Nanobody variants against a UPF0033 domain protein

The target is a UPF0033 domain-containing protein from Bacillota, and the sequence used may be just one domain of it.

Target sequence: MATYTLNVYGEMCPAPLLKAEAKLRSMQPGDLLIMESDHSCTVRLLREHLRKLPCRFRVEEVADGIWQFRIERL

Starting nanobody: EVQLVESGGGLVQPGGSLTLSCAASGFTLSDYVAAWYRQAPGKKRELVAGISVEGESSYMDSVKGRFTISRDNAKNSVYLQMNSLRAEDTAVYYCAAWDDDDNKQPYWGQGTLVTVSS

The target's site spans helices (Arg25, Arg47, Arg51, Lys52), strands (Gly30, Cys55 through Val59, Glu72, Arg73) and loops (Gln28, Pro29, Leu53, Pro54, Leu74). Numbering runs sequentially along each chain and follows no antibody scheme.

However believable they seem, all structures and binding effects here are computed rather than measured. Each step changes the incumbent, meaning the best nanobody so far, and changes carry forward only where stated.

Step 1. Does changing Asp102 to Ile gain or lose predicted affinity?

Result: It is predicted to lose affinity. In the incumbent, this CDR3 aspartate forms a salt bridge with target Arg47 and a hydrogen bond to the backbone of target Val59. An isoleucine side chain can do neither, which may be why the variant has no reliable docked position.

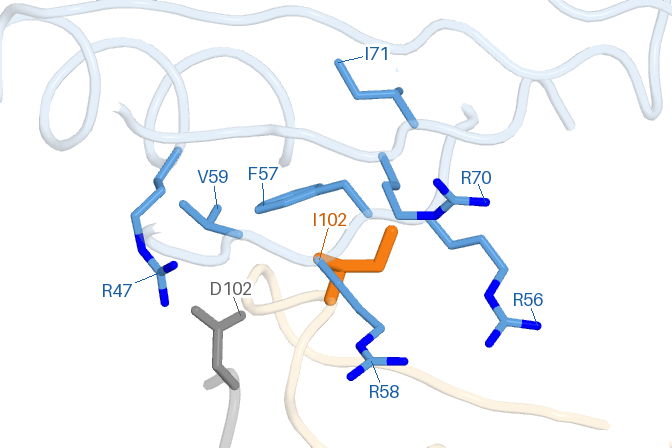
Asp102 to Ile near target Arg47 and Val59, with the old side chain gray, the new one orange and target residues blue. Only one of the repeated predictions is pictured each time, with dashes for its possible hydrogen bonds; the text goes by what most predictions agree on, which may be fewer bonds.

Step 2. Is Ser58 to Phe with Asp102 to Trp bad news for modelled binding?

Result: Yes, predicted binding suffers badly. Ser58 in CDR2 hydrogen-bonds to the backbone of target Leu74, so bulky aromatics replace two small polar anchors. The variant cannot be placed with confidence, and neither change can be blamed alone.

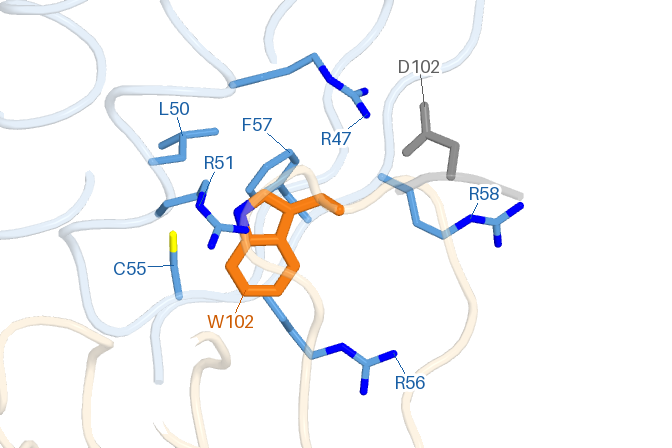
Asp102 to Trp beside target Arg47, Arg51 and Phe57.

Step 3. If Ser58 to Trp is the only difference from the incumbent, does predicted binding stay the same?

Result: No, it is expected to fall sharply. No dependable complex emerges, but the large indole probably cannot fit where serine's hydroxyl reaches target Leu74.

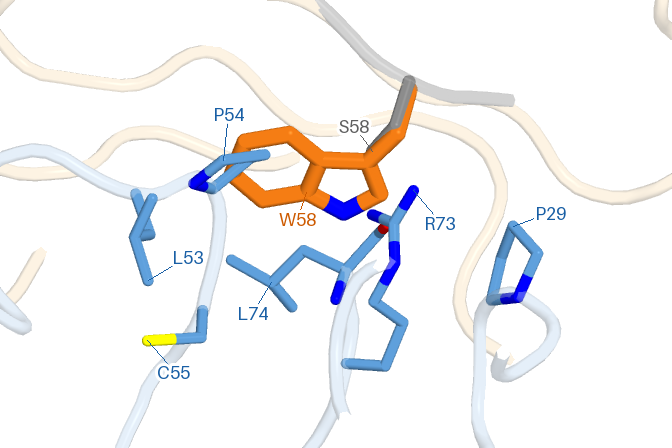
Ser58 to Trp near target Pro54, Arg73 and Leu74.

Step 4. Does the Asp100 to Gly variant gain or lose computed affinity?

Result: It is predicted to gain affinity, and Gly100 joins the incumbent. The CDR3 aspartate lies against target Arg51 and Phe57, pairs with that arginine's charge and makes a backbone hydrogen bond to target Arg47. Glycine only grazes target Arg47 and Phe57, but binder Val33 now meets target Arg51, and binder Met60 meets target Pro29. Removing the side chain may let the nanobody settle better elsewhere.

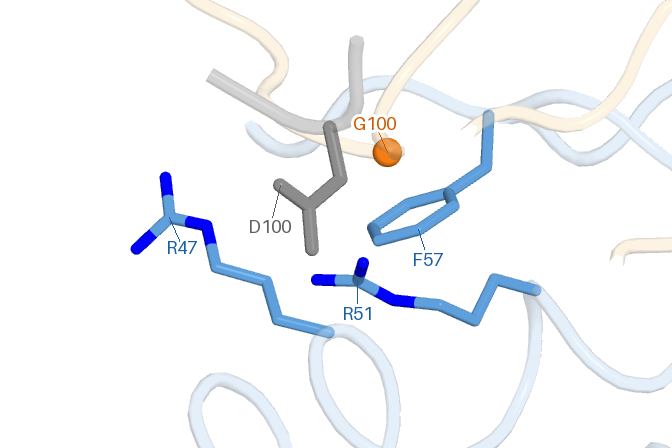
Asp100 to Gly with target Arg47, Arg51 and Phe57.

Step 5. Does Ala35 to Trp with Val53 to Asp spell trouble for predicted binding?

Result: Yes, modelled binding weakens. In CDR1, Ala35 hardly reaches target Leu74, whereas tryptophan rests on it and on target Arg56. In CDR2, Asp53 keeps valine's backbone hydrogen bond with target Arg51 and adds a salt bridge to it, but gives up packing against target Lys52. Binder Trp98 also gains contact with target Phe57. These mostly added contacts do not explain the decline.

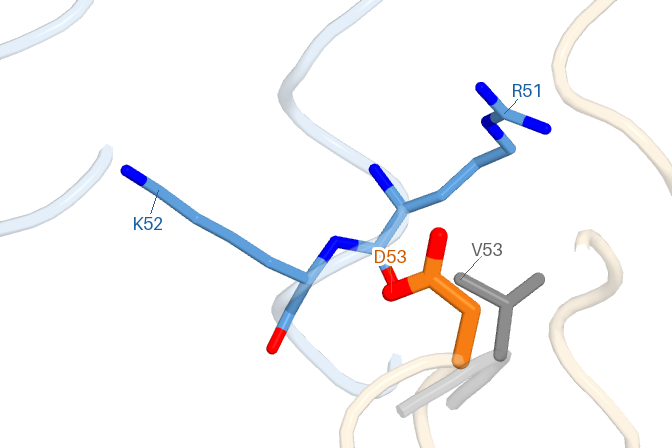
Val53 to Asp beside target Arg51 and Lys52.

Step 6. With Ser52 to Gly and Ser58 to His as the only differences, does computed binding hold steady?

Result: No, it is predicted to drop steeply. In the incumbent's CDR2, Ser52 hydrogen-bonds to the backbone of target Lys52 and lies along target Lys52 through Pro54. Binder Ser58 touches target Pro54 and bonds to target Arg73 and Leu74. Both hydroxyls disappear, perhaps undoing a close fit, and the variant's placement is uncertain.

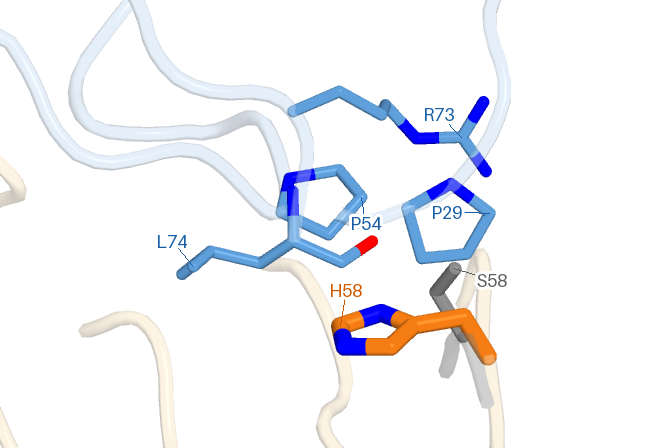
Ser58 to His near target Pro54, Arg73 and Leu74.

Step 7. Is predicted affinity gained or lost with Ser52 to Glu and Glu54 to Gln?

Result: A large loss is predicted, with no convincing binding arrangement. Both original CDR2 residues rest against target Lys52. Glutamate might seem a good partner for that lysine, but it may be too long for serine's place. The charge removed at binder position 54 could also matter.

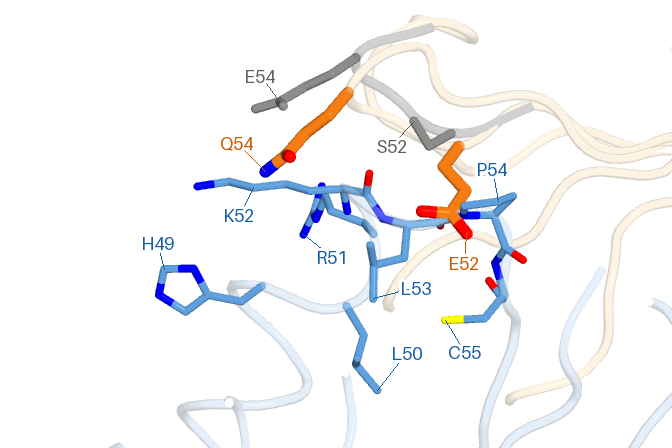
Ser52 to Glu and Glu54 to Gln near target Lys52, Leu53 and Pro54.

Step 8. Is Trp98 to Asp with Gly100 to Asn bad news for modelled binding?

Result: No, predicted binding rises greatly, and both CDR3 changes carry forward. Trp98 simply leans on target Arg56, while aspartate keeps that contact and forms salt bridges with target Arg56 and Arg58. Asn100 adds packing against target Arg56 and Phe57 and bonds to the latter's backbone. Framework Tyr37 gains a hydrogen bond to target Glu72, although binder Val33 and Ser52 let go of target Arg51 and Lys52. Charge pairing is a likely cause of the gain, but neither change is tested alone.

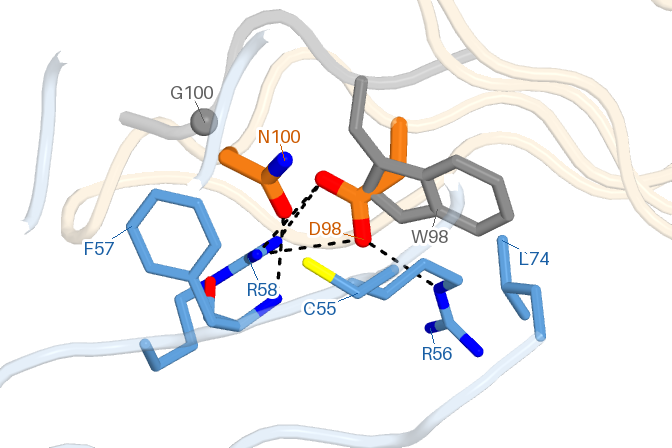
Trp98 to Asp and Gly100 to Asn with target Arg56, Phe57 and Arg58.

Step 9. If only Asp102 to Pro is introduced, does predicted binding remain the same?

Result: No, it is expected to decrease. Proline merely brushes target Arg47, Arg58 and Val59, and binder Asn100 loses contact with target Arg56. The loss of aspartate's salt bridge and hydrogen bond plausibly accounts for this, as with isoleucine.

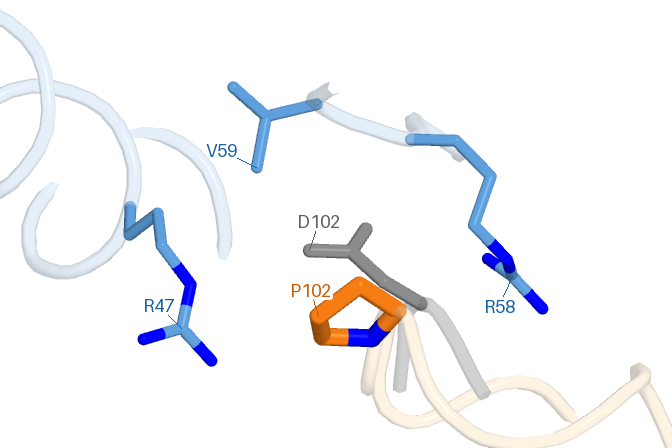
Asp102 to Pro beside target Arg47, Arg58 and Val59.

Step 10. Does a variant with Ser52 to Tyr and Asp98 to Lys gain or lose computed affinity?

Result: It is predicted to lose heavily, and its docking is unreliable. Lysine puts a positive charge where aspartate pairs with target Arg56 and Arg58, while tyrosine may crowd target Leu53 and Pro54. Either could be responsible.

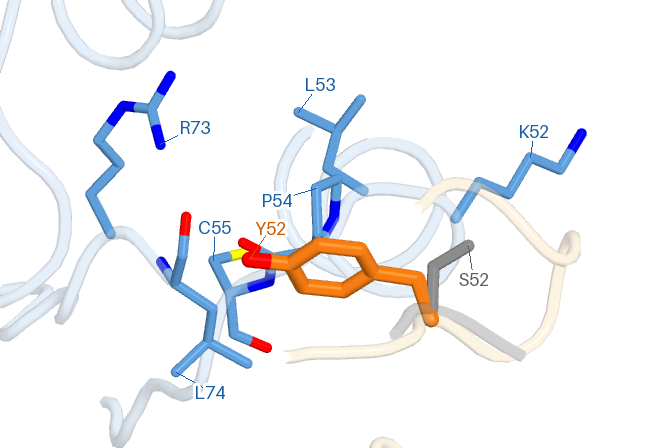
Ser52 to Tyr near target Lys52, Leu53 and Pro54.

Step 11. Does Ser58 to Phe with Asp102 to Leu hurt predicted binding?

Result: Yes, modelled binding is far weaker, and no trustworthy complex forms. These hydrophobic side chains cannot reproduce the hydrogen bonds to target Leu74 and Val59 or the salt bridge to target Arg47.

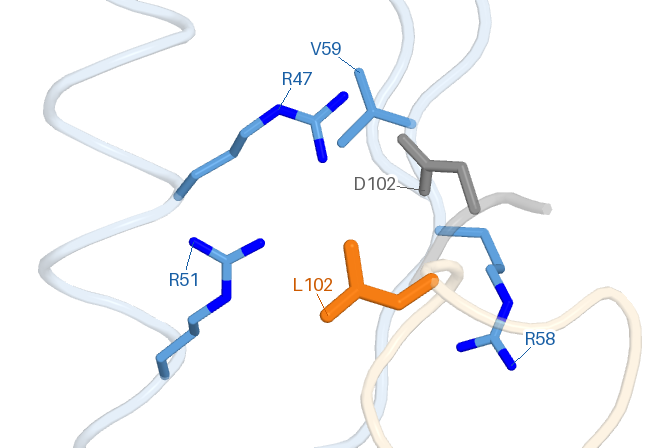
Asp102 to Leu with target Arg47, Arg58 and Val59.

Step 12. If Glu56 to Gly and Asn100 to Asp are the sole changes, is computed binding unchanged?

Result: No, it is predicted to fall a long way. Glu56 in CDR2 forms a salt bridge with target Arg25 and rests on target Pro54, whereas glycine makes no lasting contact. Asp100 keeps asparagine's contacts with target Phe57 but loses target Arg56. The missing salt bridge is a reasonable suspect, though both changes may contribute.

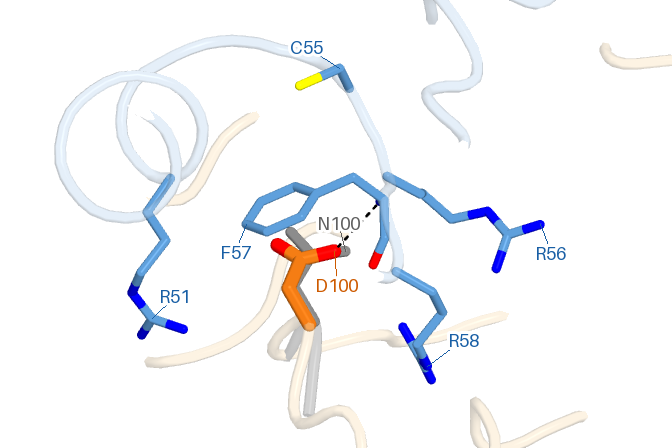
Asn100 to Asp beside target Arg56, Phe57 and Arg58.

Step 13. Does Gly50 to Ser with Asp102 to Ile raise or lower predicted affinity?

Result: It lowers predicted affinity greatly. In CDR2, serine hydrogen-bonds to the backbone of target Leu74, which glycine scarcely reaches. Ile102 leaves target Arg47 and Val59 for target Arg56, Phe57 and Glu72, and binder Tyr37 loses its hydrogen bonds to target Arg56 and Glu72. The new contacts apparently cannot replace those polar links.

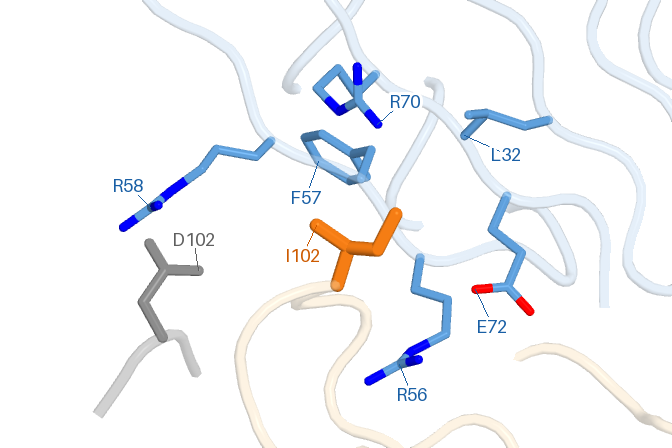
Asp102 to Ile near target Arg56, Phe57 and Glu72.

Step 14. Is Ala34 to Val with Asn100 to Gly bad news for modelled binding?

Result: No, predicted binding rises, and both changes enter the incumbent. In CDR1, Ala34 skims target Leu74, and valine has no consistent contact. Gly100 surrenders asparagine's packing and its bond to target Phe57. Some packing is lost elsewhere too, but binder Asp31 and Val33 regain target Arg51, and binder Ser52 bonds again to target Lys52. This echoes step 4, suggesting that glycine lets the nanobody settle against the helix, though valine may help indirectly.

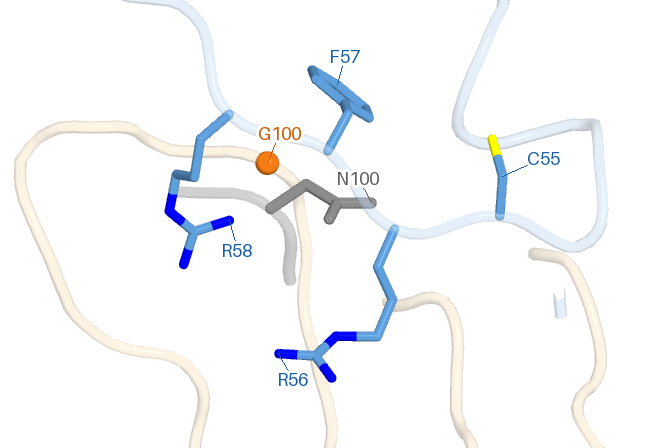
Asn100 to Gly with target Arg56, Phe57 and Arg58.

Step 15. With just Asp99 to Glu and Gly100 to Asp, does predicted binding stay level?

Result: No, a large decrease is expected. Both CDR3 positions go from faint contact around target Phe57 to nothing steady, and binder Asp102 loses its hydrogen bond to target Val59. The changes may disturb the loop's shape.

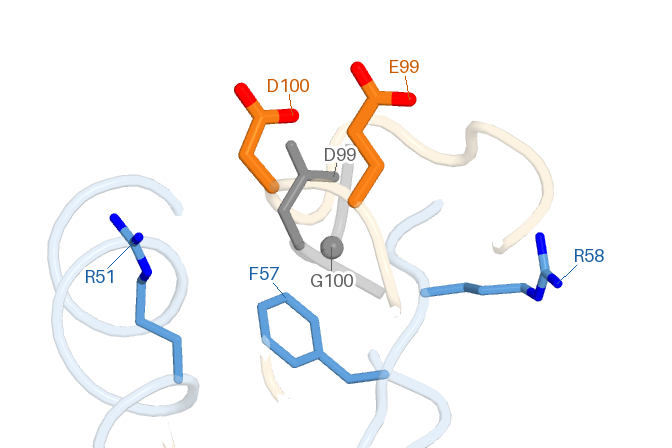
Asp99 to Glu and Gly100 to Asp near target Arg51, Phe57 and Arg58.

Step 16. Is computed affinity gained or lost with Asp99 to Trp and Lys104 to Asp?

Result: Predicted affinity drops sharply. Trp99, like aspartate, only grazes target Arg51 and Phe57. Further along CDR3, the backbone hydrogen bond from Lys104 to target Arg58 disappears, as does the bond from binder Asp102 to target Val59. Loop geometry seems to matter more here than offering the arginine another acid.

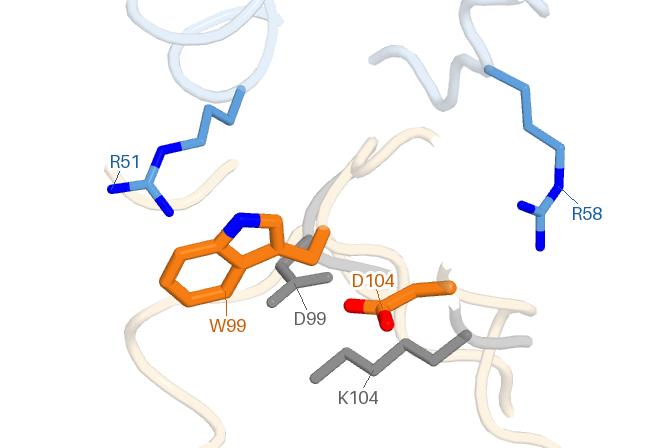
Asp99 to Trp and Lys104 to Asp beside target Arg51 and Arg58.

Step 17. Does Asp98 to Glu spell trouble for predicted binding?

Result: Yes, modelled binding suffers severely. Glutamate keeps the salt bridge to target Arg56 but loses the packing there and the bridge to target Arg58. Binder Pro106 also comes away from target Arg58. Since the charge is unchanged, the extra methylene probably spoils the fit.

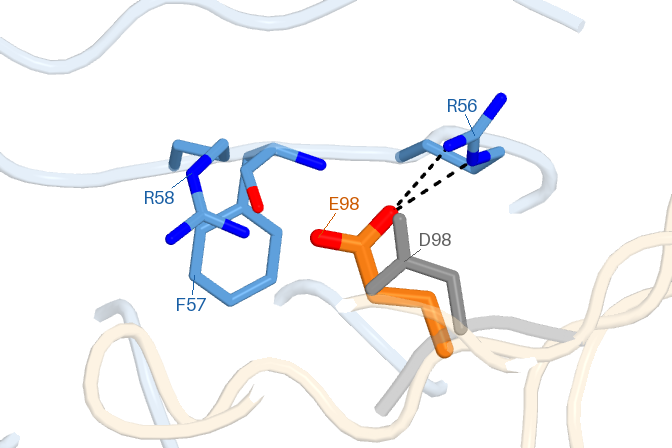
Asp98 to Glu with target Arg56, Phe57 and Arg58.

Step 18. If Glu56 to Asp and Gly100 to Asp are the only differences, does computed binding remain the same?

Result: No, it is predicted to be far weaker. Asp56 loses the salt bridge to target Arg25, presumably for lack of reach. Asp100 bonds to target Phe57 and pairs with target Arg58, but binder Asp31 and Val33 lose target Arg51. The two effects cannot be separated.

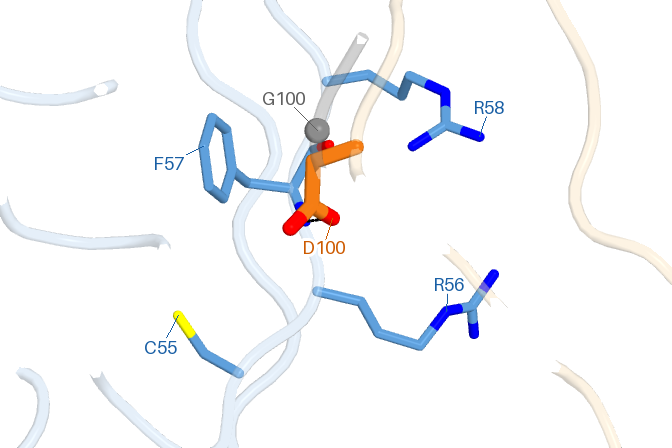
Gly100 to Asp near target Arg56, Phe57 and Arg58.

The best design overall comes from step 14. It carries Ala34 to Val, Trp98 to Asp and Asp100 to Gly, and is predicted to bind far better than the start, in a confidently modelled complex.

Final nanobody: EVQLVESGGGLVQPGGSLTLSCAASGFTLSDYVVAWYRQAPGKKRELVAGISVEGESSYMDSVKGRFTISRDNAKNSVYLQMNSLRAEDTAVYYCAADDGDDNKQPYWGQGTLVTVSS

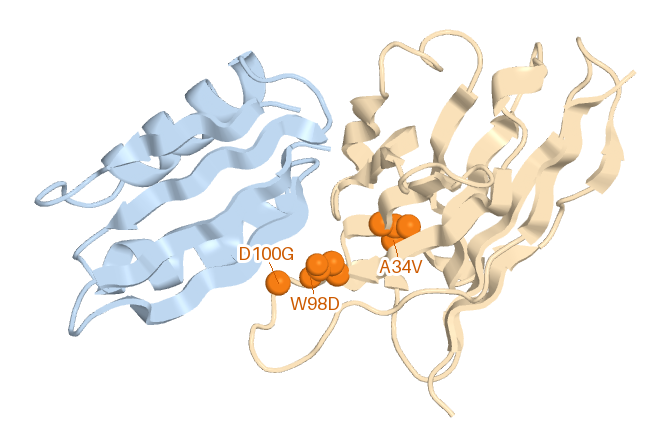
The whole final complex, with the target pale blue, the binder pale orange and side chains that differ from the start as orange spheres.

Against this target, the predictions favor acids of the proper length facing its arginines: binder Asp98 for target Arg56 and Arg58, binder Asp102 for target Arg47 and the Val59 backbone, and probably binder Glu56 for target Arg25. They favor small hydroxyl side chains at binder Ser58 and, less certainly, Ser52, with glycine at position 100. Binder Asp31, Val33 and Val53 support the interface at target Arg51, while framework Tyr37 bonds to target Arg56 and Glu72, and framework Leu47 covers target Pro29 and Leu74.

In the binder, the predictions argue against bulk at 52 or 58, nonpolar residues at 102, a longer or positive side chain at 98, and aspartate at 100. Paired changes also suggest keeping Asp99 and Lys104. Extra contacts or negative charge alone do not reliably improve predicted binding, especially when they displace these polar anchors.